Interviewer: The target is a BolA family transcriptional regulator from a Deltaproteobacteria bacterium: MITPEEIKETLAKVLPASLIETQDLTGGGDHWQVIIVSPAFEGRGLLEQQRMVNDALKEAMNSERIHALTMKLYTPAQWEKLGS

The starting design is a 79-residue minibinder: MKAGIRLSRRAERTLRRVQRRLRRAVREGRAYAATAYAAFLEVVYRAETKEDAEELLRAYREDPAEPMRIMGFNPRYLQ

Predicted complex (target, then binder):
């Protein structure tokens, strides 16, 4: 199992991000949703964006401390459009 | 998907295949697999360009395990 602090710290080491939000979907610390707003996603296709996040969390995924991860990934421009 | 996106015939067949696999997983009570297929379809449906949607579907067609792993699911549990 993993904590929201560890997820955020791990992602922050490799992604410049204006927002990293985590949600424990089951309460068991192994099924997570992340919302990430990052300029690093600009100009990249959706599959590549998800690969960047998966790579950052690969150790936790491989050790099954994260059993399932769903991702909502946005550029700052996309996020601003939603936040009206 | 954004209005106006028209998938190629091959991509459309792949999309329908994933939709069928989702329905089968739900019928059979395979919650992990159902969640994984639903997550993949949600990303395809959120695509803002034809290029993004078809890249996802092509990746699935070429190796179904790869996009599931990339999206945060272990392909071992999709069998």
């Amino acid at each position: 199992m993993i904590t929201p602090e560890e997820i955020k710290e791990t992602l922050a080491k490799v992604l410049p991000a204006s927002l990293i939000e985590t949600q424990d979907l089951t309460g068991g610390g192994d099924h997570w949703q992340v919302i990430i707003v990052s300029p690093a996603f600009e100009g990249r296709g959706l599959l590549e964006q998800q690969r960047m996040v998966n790579d950052a969390l690969k150790e936790a995924m491989n050790s099954e401390r994260i059993h399932a991860l769903t991702m909502k990934l946005y550029t700052p421009a996309q996020w601003e459009k939603l936040g009206s | 998907m954004k209005a106006g996106i028209r998938l190629s015939r091959r991509a459309e067949r792949t999309l329908r295949r994933v939709q069928r696999r989702l329905r089968r997983a739900v019928r059979e009570g395979r919650a992990y697999a159902a969640t994984a297929y639903a997550a993949f379809l949600e990303v395809v449906y959120r695509a803002e360009t034809k290029e993004d949607a078809e890249e996802l579907l092509r990746a699935y067609r070429e190796d179904p395990a790869e996009p599931m792993r990339i999206m945060g699911f272990n392909p071992r549990y999709l069998q």

Where do they meet?

Designer: The binder covers a target helix bearing Leu46, Leu47, Gln50, Arg51 and Asn54, and reaches Glu64, His67 and the strand from Ala68 onward. All structures and outcomes here are model predictions, plausible but unverified by measurement. Each trial is compared with the reference, the best design so far.

Interviewer: What do the binder changes D52Y and F73I do together?

Designer: They are predicted to be strongly deleterious. Asp52, in helix 3, rests against target Leu46, and loop residue Phe73 against target Ala68 and Thr70. The variant has no reliable placement, and either change could be responsible.

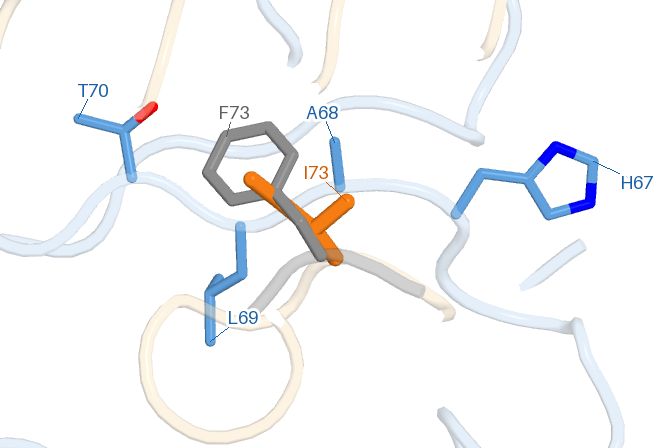
F73I beside target His67, Ala68, Leu69 and Thr70, with the old side chain gray, the new orange and the target blue. Here and below, any dashes link polar atoms that lie close in one sampled model; only those that persist from model to model count as bonds in the text.

Interviewer: And E66Y, in helix 4?

Designer: That variant is predicted to bind more weakly. Glu66 forms a salt bridge with target Arg51, whereas the uncharged tyrosine only grazes Arg51 and Leu47. Some contacts appear elsewhere, but binder Gly72 loses its backbone hydrogen bond to target Leu69, so the cost may come from a wider shift.

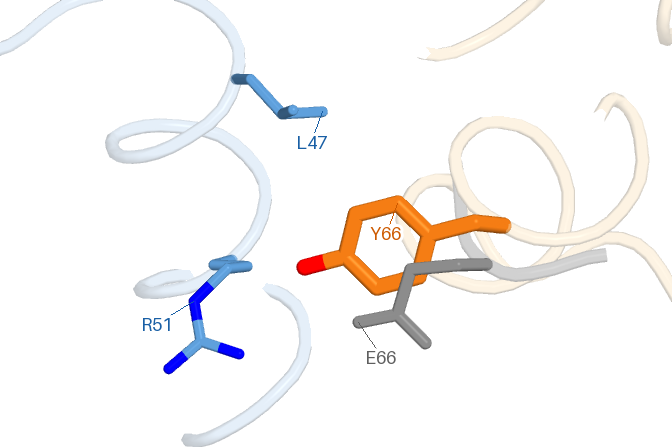
E66Y with target Leu47 and Arg51.

Interviewer: What about L56N with R69F?

Designer: The pair is predicted to be highly deleterious, leaving no dependable pose. Leu56, in helix 3, packs against target Leu46 and Leu47, and Arg69, in helix 4, has a backbone hydrogen bond with target Asn54. Polar asparagine probably suits those leucines poorly, though the changes aren't separated.

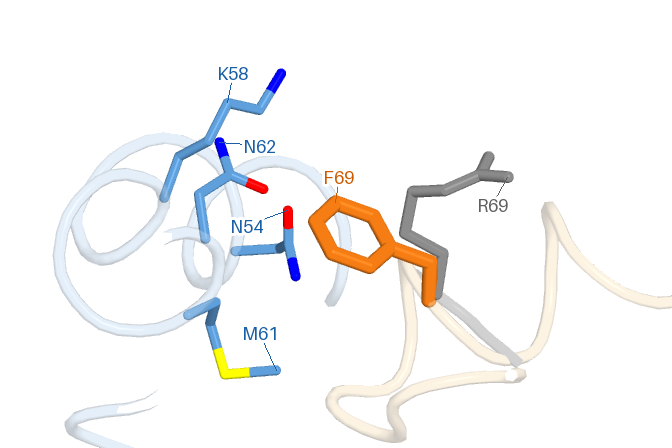
R69F with target Asn54, Lys58, Met61 and Asn62.

Interviewer: How do A3E and E28S fare?

Designer: They are predicted to be beneficial, and this becomes the reference. Neither position 3, in a loop, nor 28, in helix 1, touches the target consistently before or after, so contacts don't explain the gain.

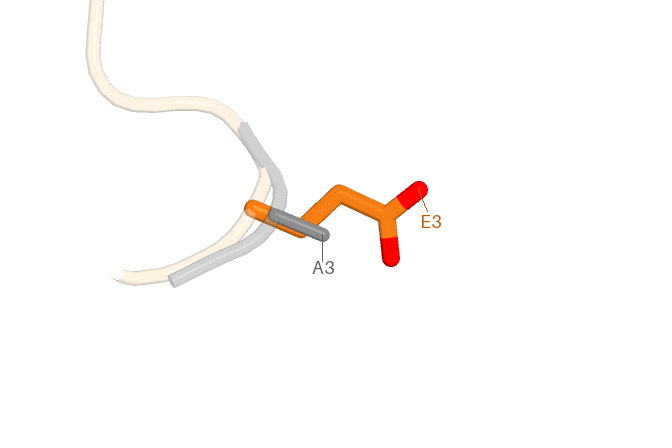
A3E, with no target residue near enough to draw.

Interviewer: What happens with I70V and R76K?

Designer: The design is predicted to bind more weakly. In helix 4, valine keeps Ile70's contacts with target Leu47, Gln50 and Arg51. In the following loop, lysine makes a salt bridge to target Glu64, which Arg76 only brushed. However, binder Glu55 comes away from target Leu47. A new salt bridge doesn't guarantee a gain.

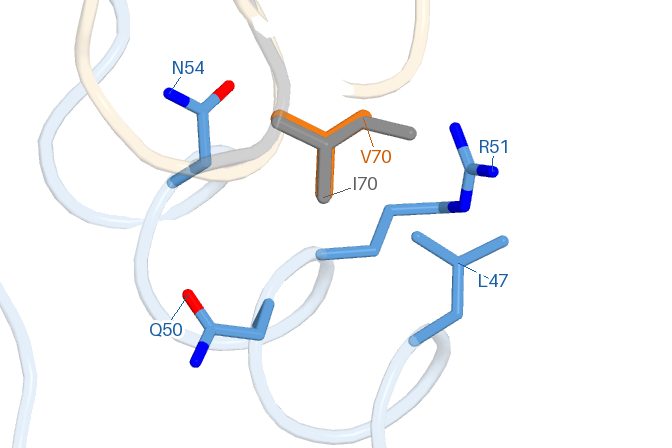
I70V with target Leu47, Gln50, Arg51 and Asn54.

Interviewer: And I70N alone?

Designer: It is predicted to be severely deleterious, with no trustworthy pose. Isoleucine can lie against target Leu47 and the carbon stretches of Gln50 and Arg51. Asparagine's flat, polar amide is presumably a poor substitute.

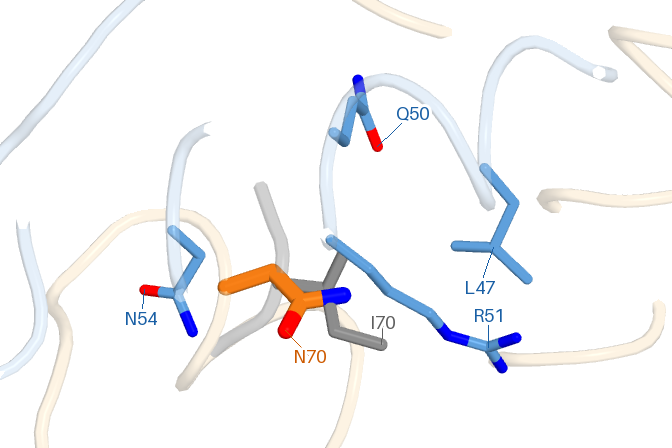
I70N with target Leu47, Gln50, Arg51 and Asn54.

Interviewer: What about Y32T with I70A?

Designer: This variant is predicted to bind far more weakly, and its placement is uncertain. Tyr32, in helix 2, hydrogen-bonds to the backbone of target His67 and lies against His67 and Ala68. Threonine probably can't reach as far, and alanine removes most of Ile70's packing surface. Either could matter.

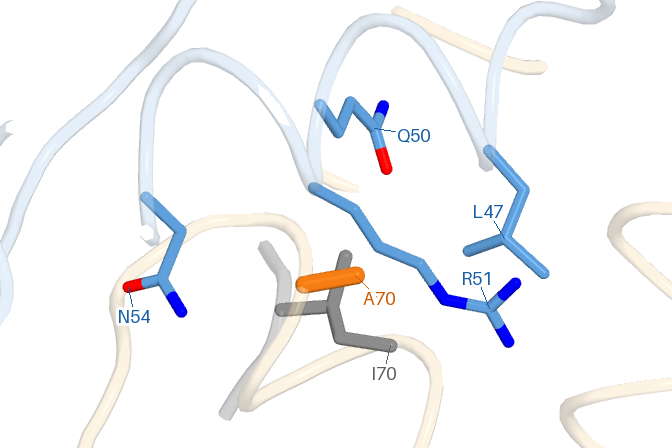
I70A with target Leu47, Gln50, Arg51 and Asn54.

Interviewer: What does D52Y do by itself?

Designer: It is predicted to be strongly deleterious, again without a credible pose. In this reference, Asp52 sits against target Gly45 and Leu46 and hydrogen-bonds to the Leu46 backbone. A small carboxylate suits the exposed backbone at a helix's start, where a ring probably doesn't fit. This change could account for the first trial without F73I.

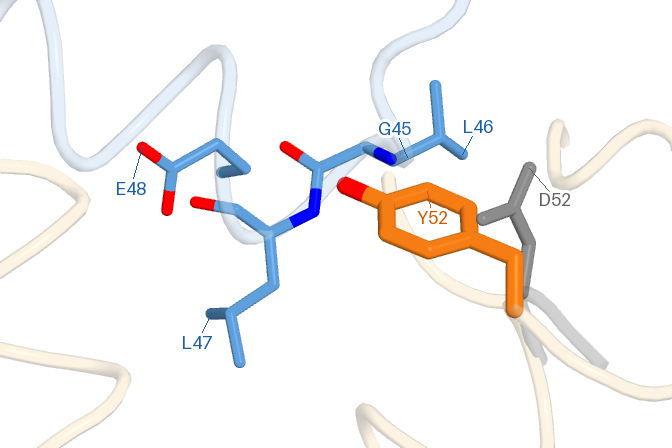
D52Y laid onto the earlier design's pose, with target Gly45, Leu46, Leu47 and Glu48.

Interviewer: And the binder changes R46L and Y77R?

Designer: Together they are predicted to be very deleterious. Arg46, in helix 2, hydrogen-bonds to the backbone of target Leu73, which leucine's side chain cannot do. Loop residue Tyr77 hydrogen-bonds to target Glu64 and leans on His67. Neither replacement keeps a lasting contact. Binder Tyr32 and Asp52 also lose their hydrogen bonds, although binder Met71 gains one with target Leu69.

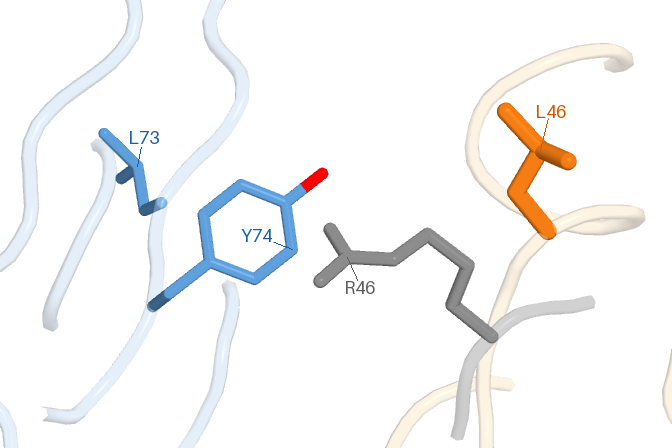
R46L with target Leu73 and Tyr74.

Interviewer: How about D52H with G72L?

Designer: The result is predicted to bind much more weakly, with no reliable pose. Histidine puts another ring where Asp52 meets the target helix. Gly72, in the loop after helix 4, pairs its backbone with target Leu69, and a side chain might obstruct that approach. Their separate effects are unknown.

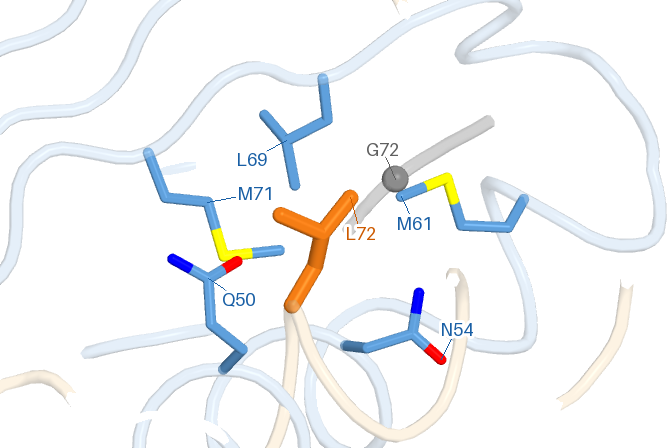
G72L laid onto the earlier design's pose, with target Gln50, Asn54, Met61, Leu69 and Met71.

Interviewer: What comes of R9P and A65D?

Designer: This design is predicted to bind more tightly and takes over as the reference. The positions lie in helices 1 and 4, with no persistent target contact in either version, so the interface offers no explanation.

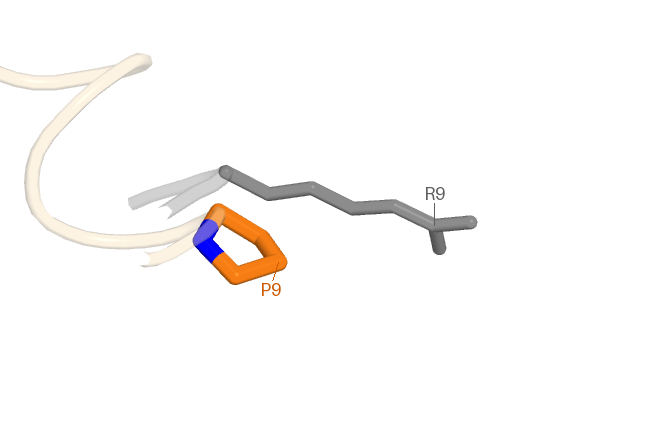
R9P, with no target residue within drawing range.

Interviewer: And P67A?

Designer: It is predicted to be beneficial, so it is carried forward. Neither residue contacts the target steadily, but replacing rigid proline may let helix 4 settle differently. Binder Ala59 now touches target Leu47, while Glu66 loses its salt bridge to target Arg51. That bridge appears dispensable.

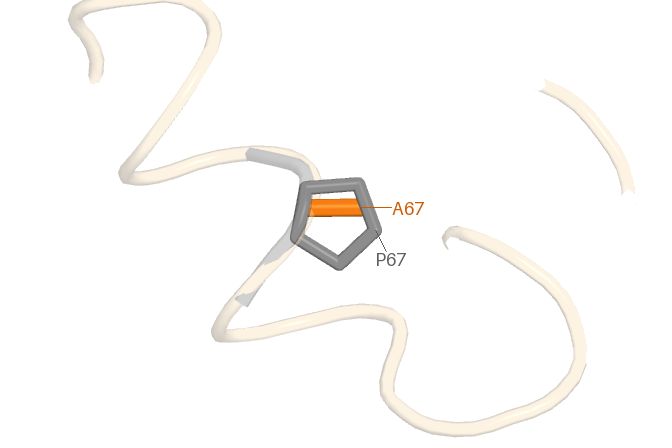
P67A, with no target residue close enough to show.

Interviewer: What about A47L and E48Y, in the binder loop after helix 2?

Designer: They are predicted to be heavily deleterious. Leucine packs against target Leu46, which Ala47 only skimmed, and tyrosine loses Glu48's faint contact with target Gln78. The Glu66 salt bridge returns, but binder Arg46 and Asp52 lose their hydrogen bonds to the target backbone. Added bulk may displace these neighbours.

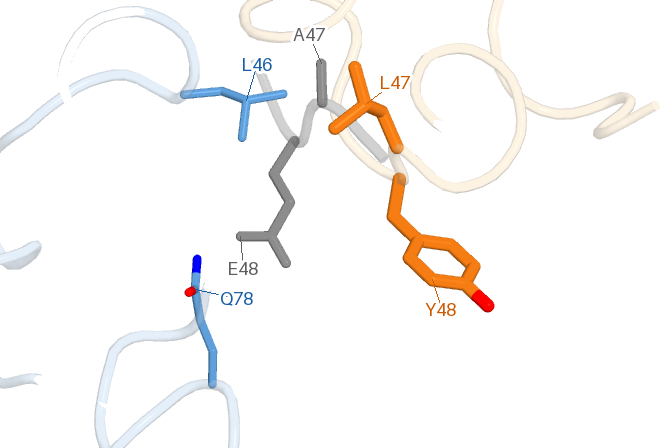
A47L and E48Y with target Leu46 and Gln78.

Interviewer: And I70N with G72V?

Designer: That combination is predicted to bind far more weakly, and no convincing pose emerges. Valine might disturb Gly72's pairing with target Leu69, but I70N was already damaging alone, so this says little about the glycine.

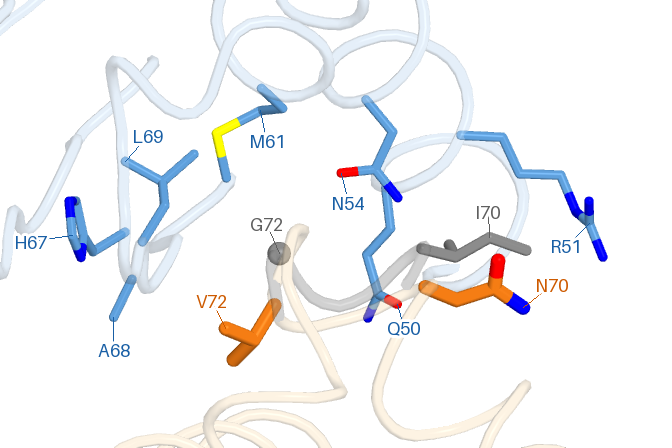
I70N and G72V with target Gln50, Arg51, Asn54, Met61, His67, Ala68 and Leu69.

Interviewer: What does I70T do?

Designer: It is predicted to be neutral, and the reference stands. Threonine loses target Leu47 but still packs against Gln50 and Arg51. Like isoleucine and valine, which also hold a pose, it branches next to the backbone, so shape may matter more here than being wholly nonpolar.

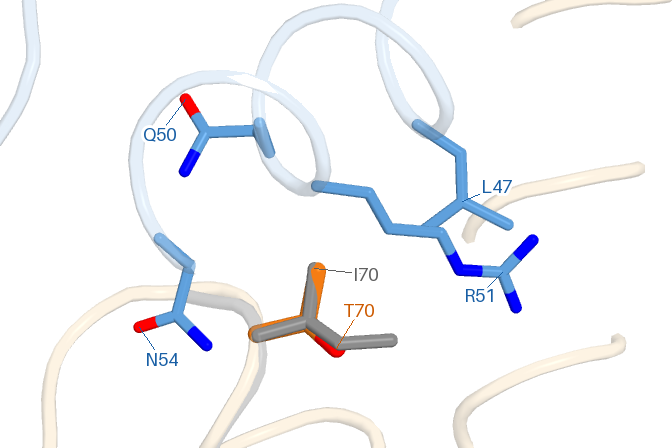
I70T with target Leu47, Gln50, Arg51 and Asn54.

Interviewer: How do E55P and M71K fare?

Designer: They are predicted to be strongly deleterious. In helix 4, lysine keeps Met71's contact with target Gln50, though it adds a charge. In helix 3, proline retains little of Glu55's contact with target Leu47, and nearby Asp52 loses target Gly45 and its hydrogen bond to Leu46. Proline may distort that helix, but neither change is isolated.

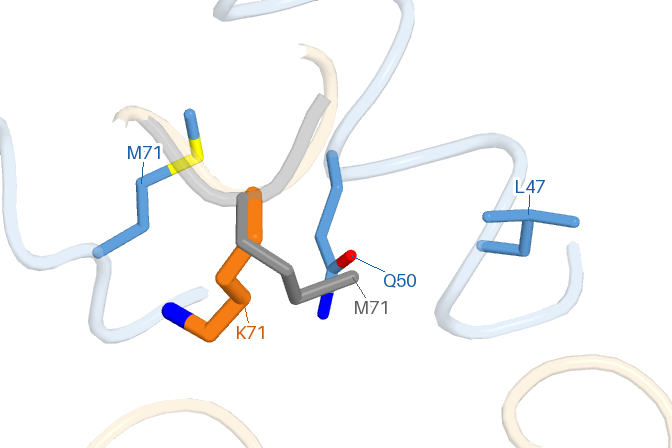
M71K with target Leu47, Gln50 and Met71.

Interviewer: Which design is best overall?

Designer: The one carrying A3E, E28S, R9P, A65D and P67A, which is predicted to bind much more tightly than the start, with a confidently modelled interface. None of those positions touches the target steadily, so their effects are presumably indirect.

Its sequence is: MKEGIRLSPRAERTLRRVQRRLRRAVRSGRAYAATAYAAFLEVVYRAETKEDAEELLRAYREDPDEAMRIMGFNPRYLQ

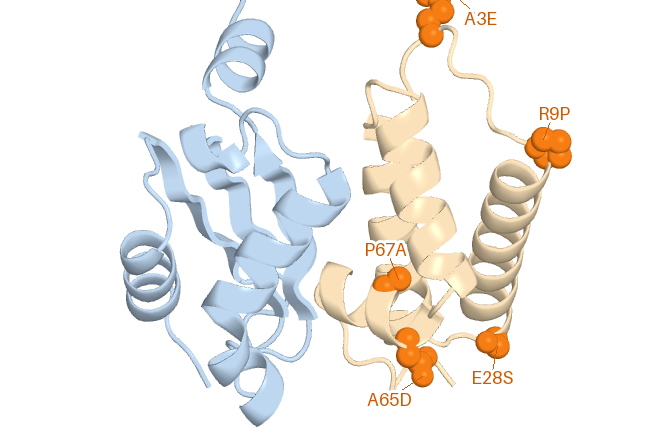
The final complex, with the target pale blue, the binder pale orange and the changed side chains as orange spheres.

Interviewer: So what does this target want from a binder?

Designer: The predictions favor covering target Leu46 and Leu47 with nonpolar side chains, here binder Val43, Leu56 and Ala59, helped by Glu55. They favor a small hydrogen-bond acceptor, Asp52, at the start of that target helix. Binder position 70 suits isoleucine or threonine against target Gln50 and Arg51, with Met71 alongside.

Along the target strand, the best design uses Gly72 for backbone pairing with Leu69, Phe73 to cover Ala68, and the long Arg46 to reach the Leu73 backbone. Binder Tyr32 and Tyr77 offer rings and hydroxyls around target His67 and Glu64, and Arg76 pairs with Glu64. Support for these residues comes from contacts and paired changes only.

The clearest things to avoid are tyrosine at binder positions 52 and 66 and asparagine at 70. More tentatively, the predictions disfavor bulk at 47, 48 and 72, proline at 55, and gaining a contact at the expense of hydrogen bonds to the target backbone.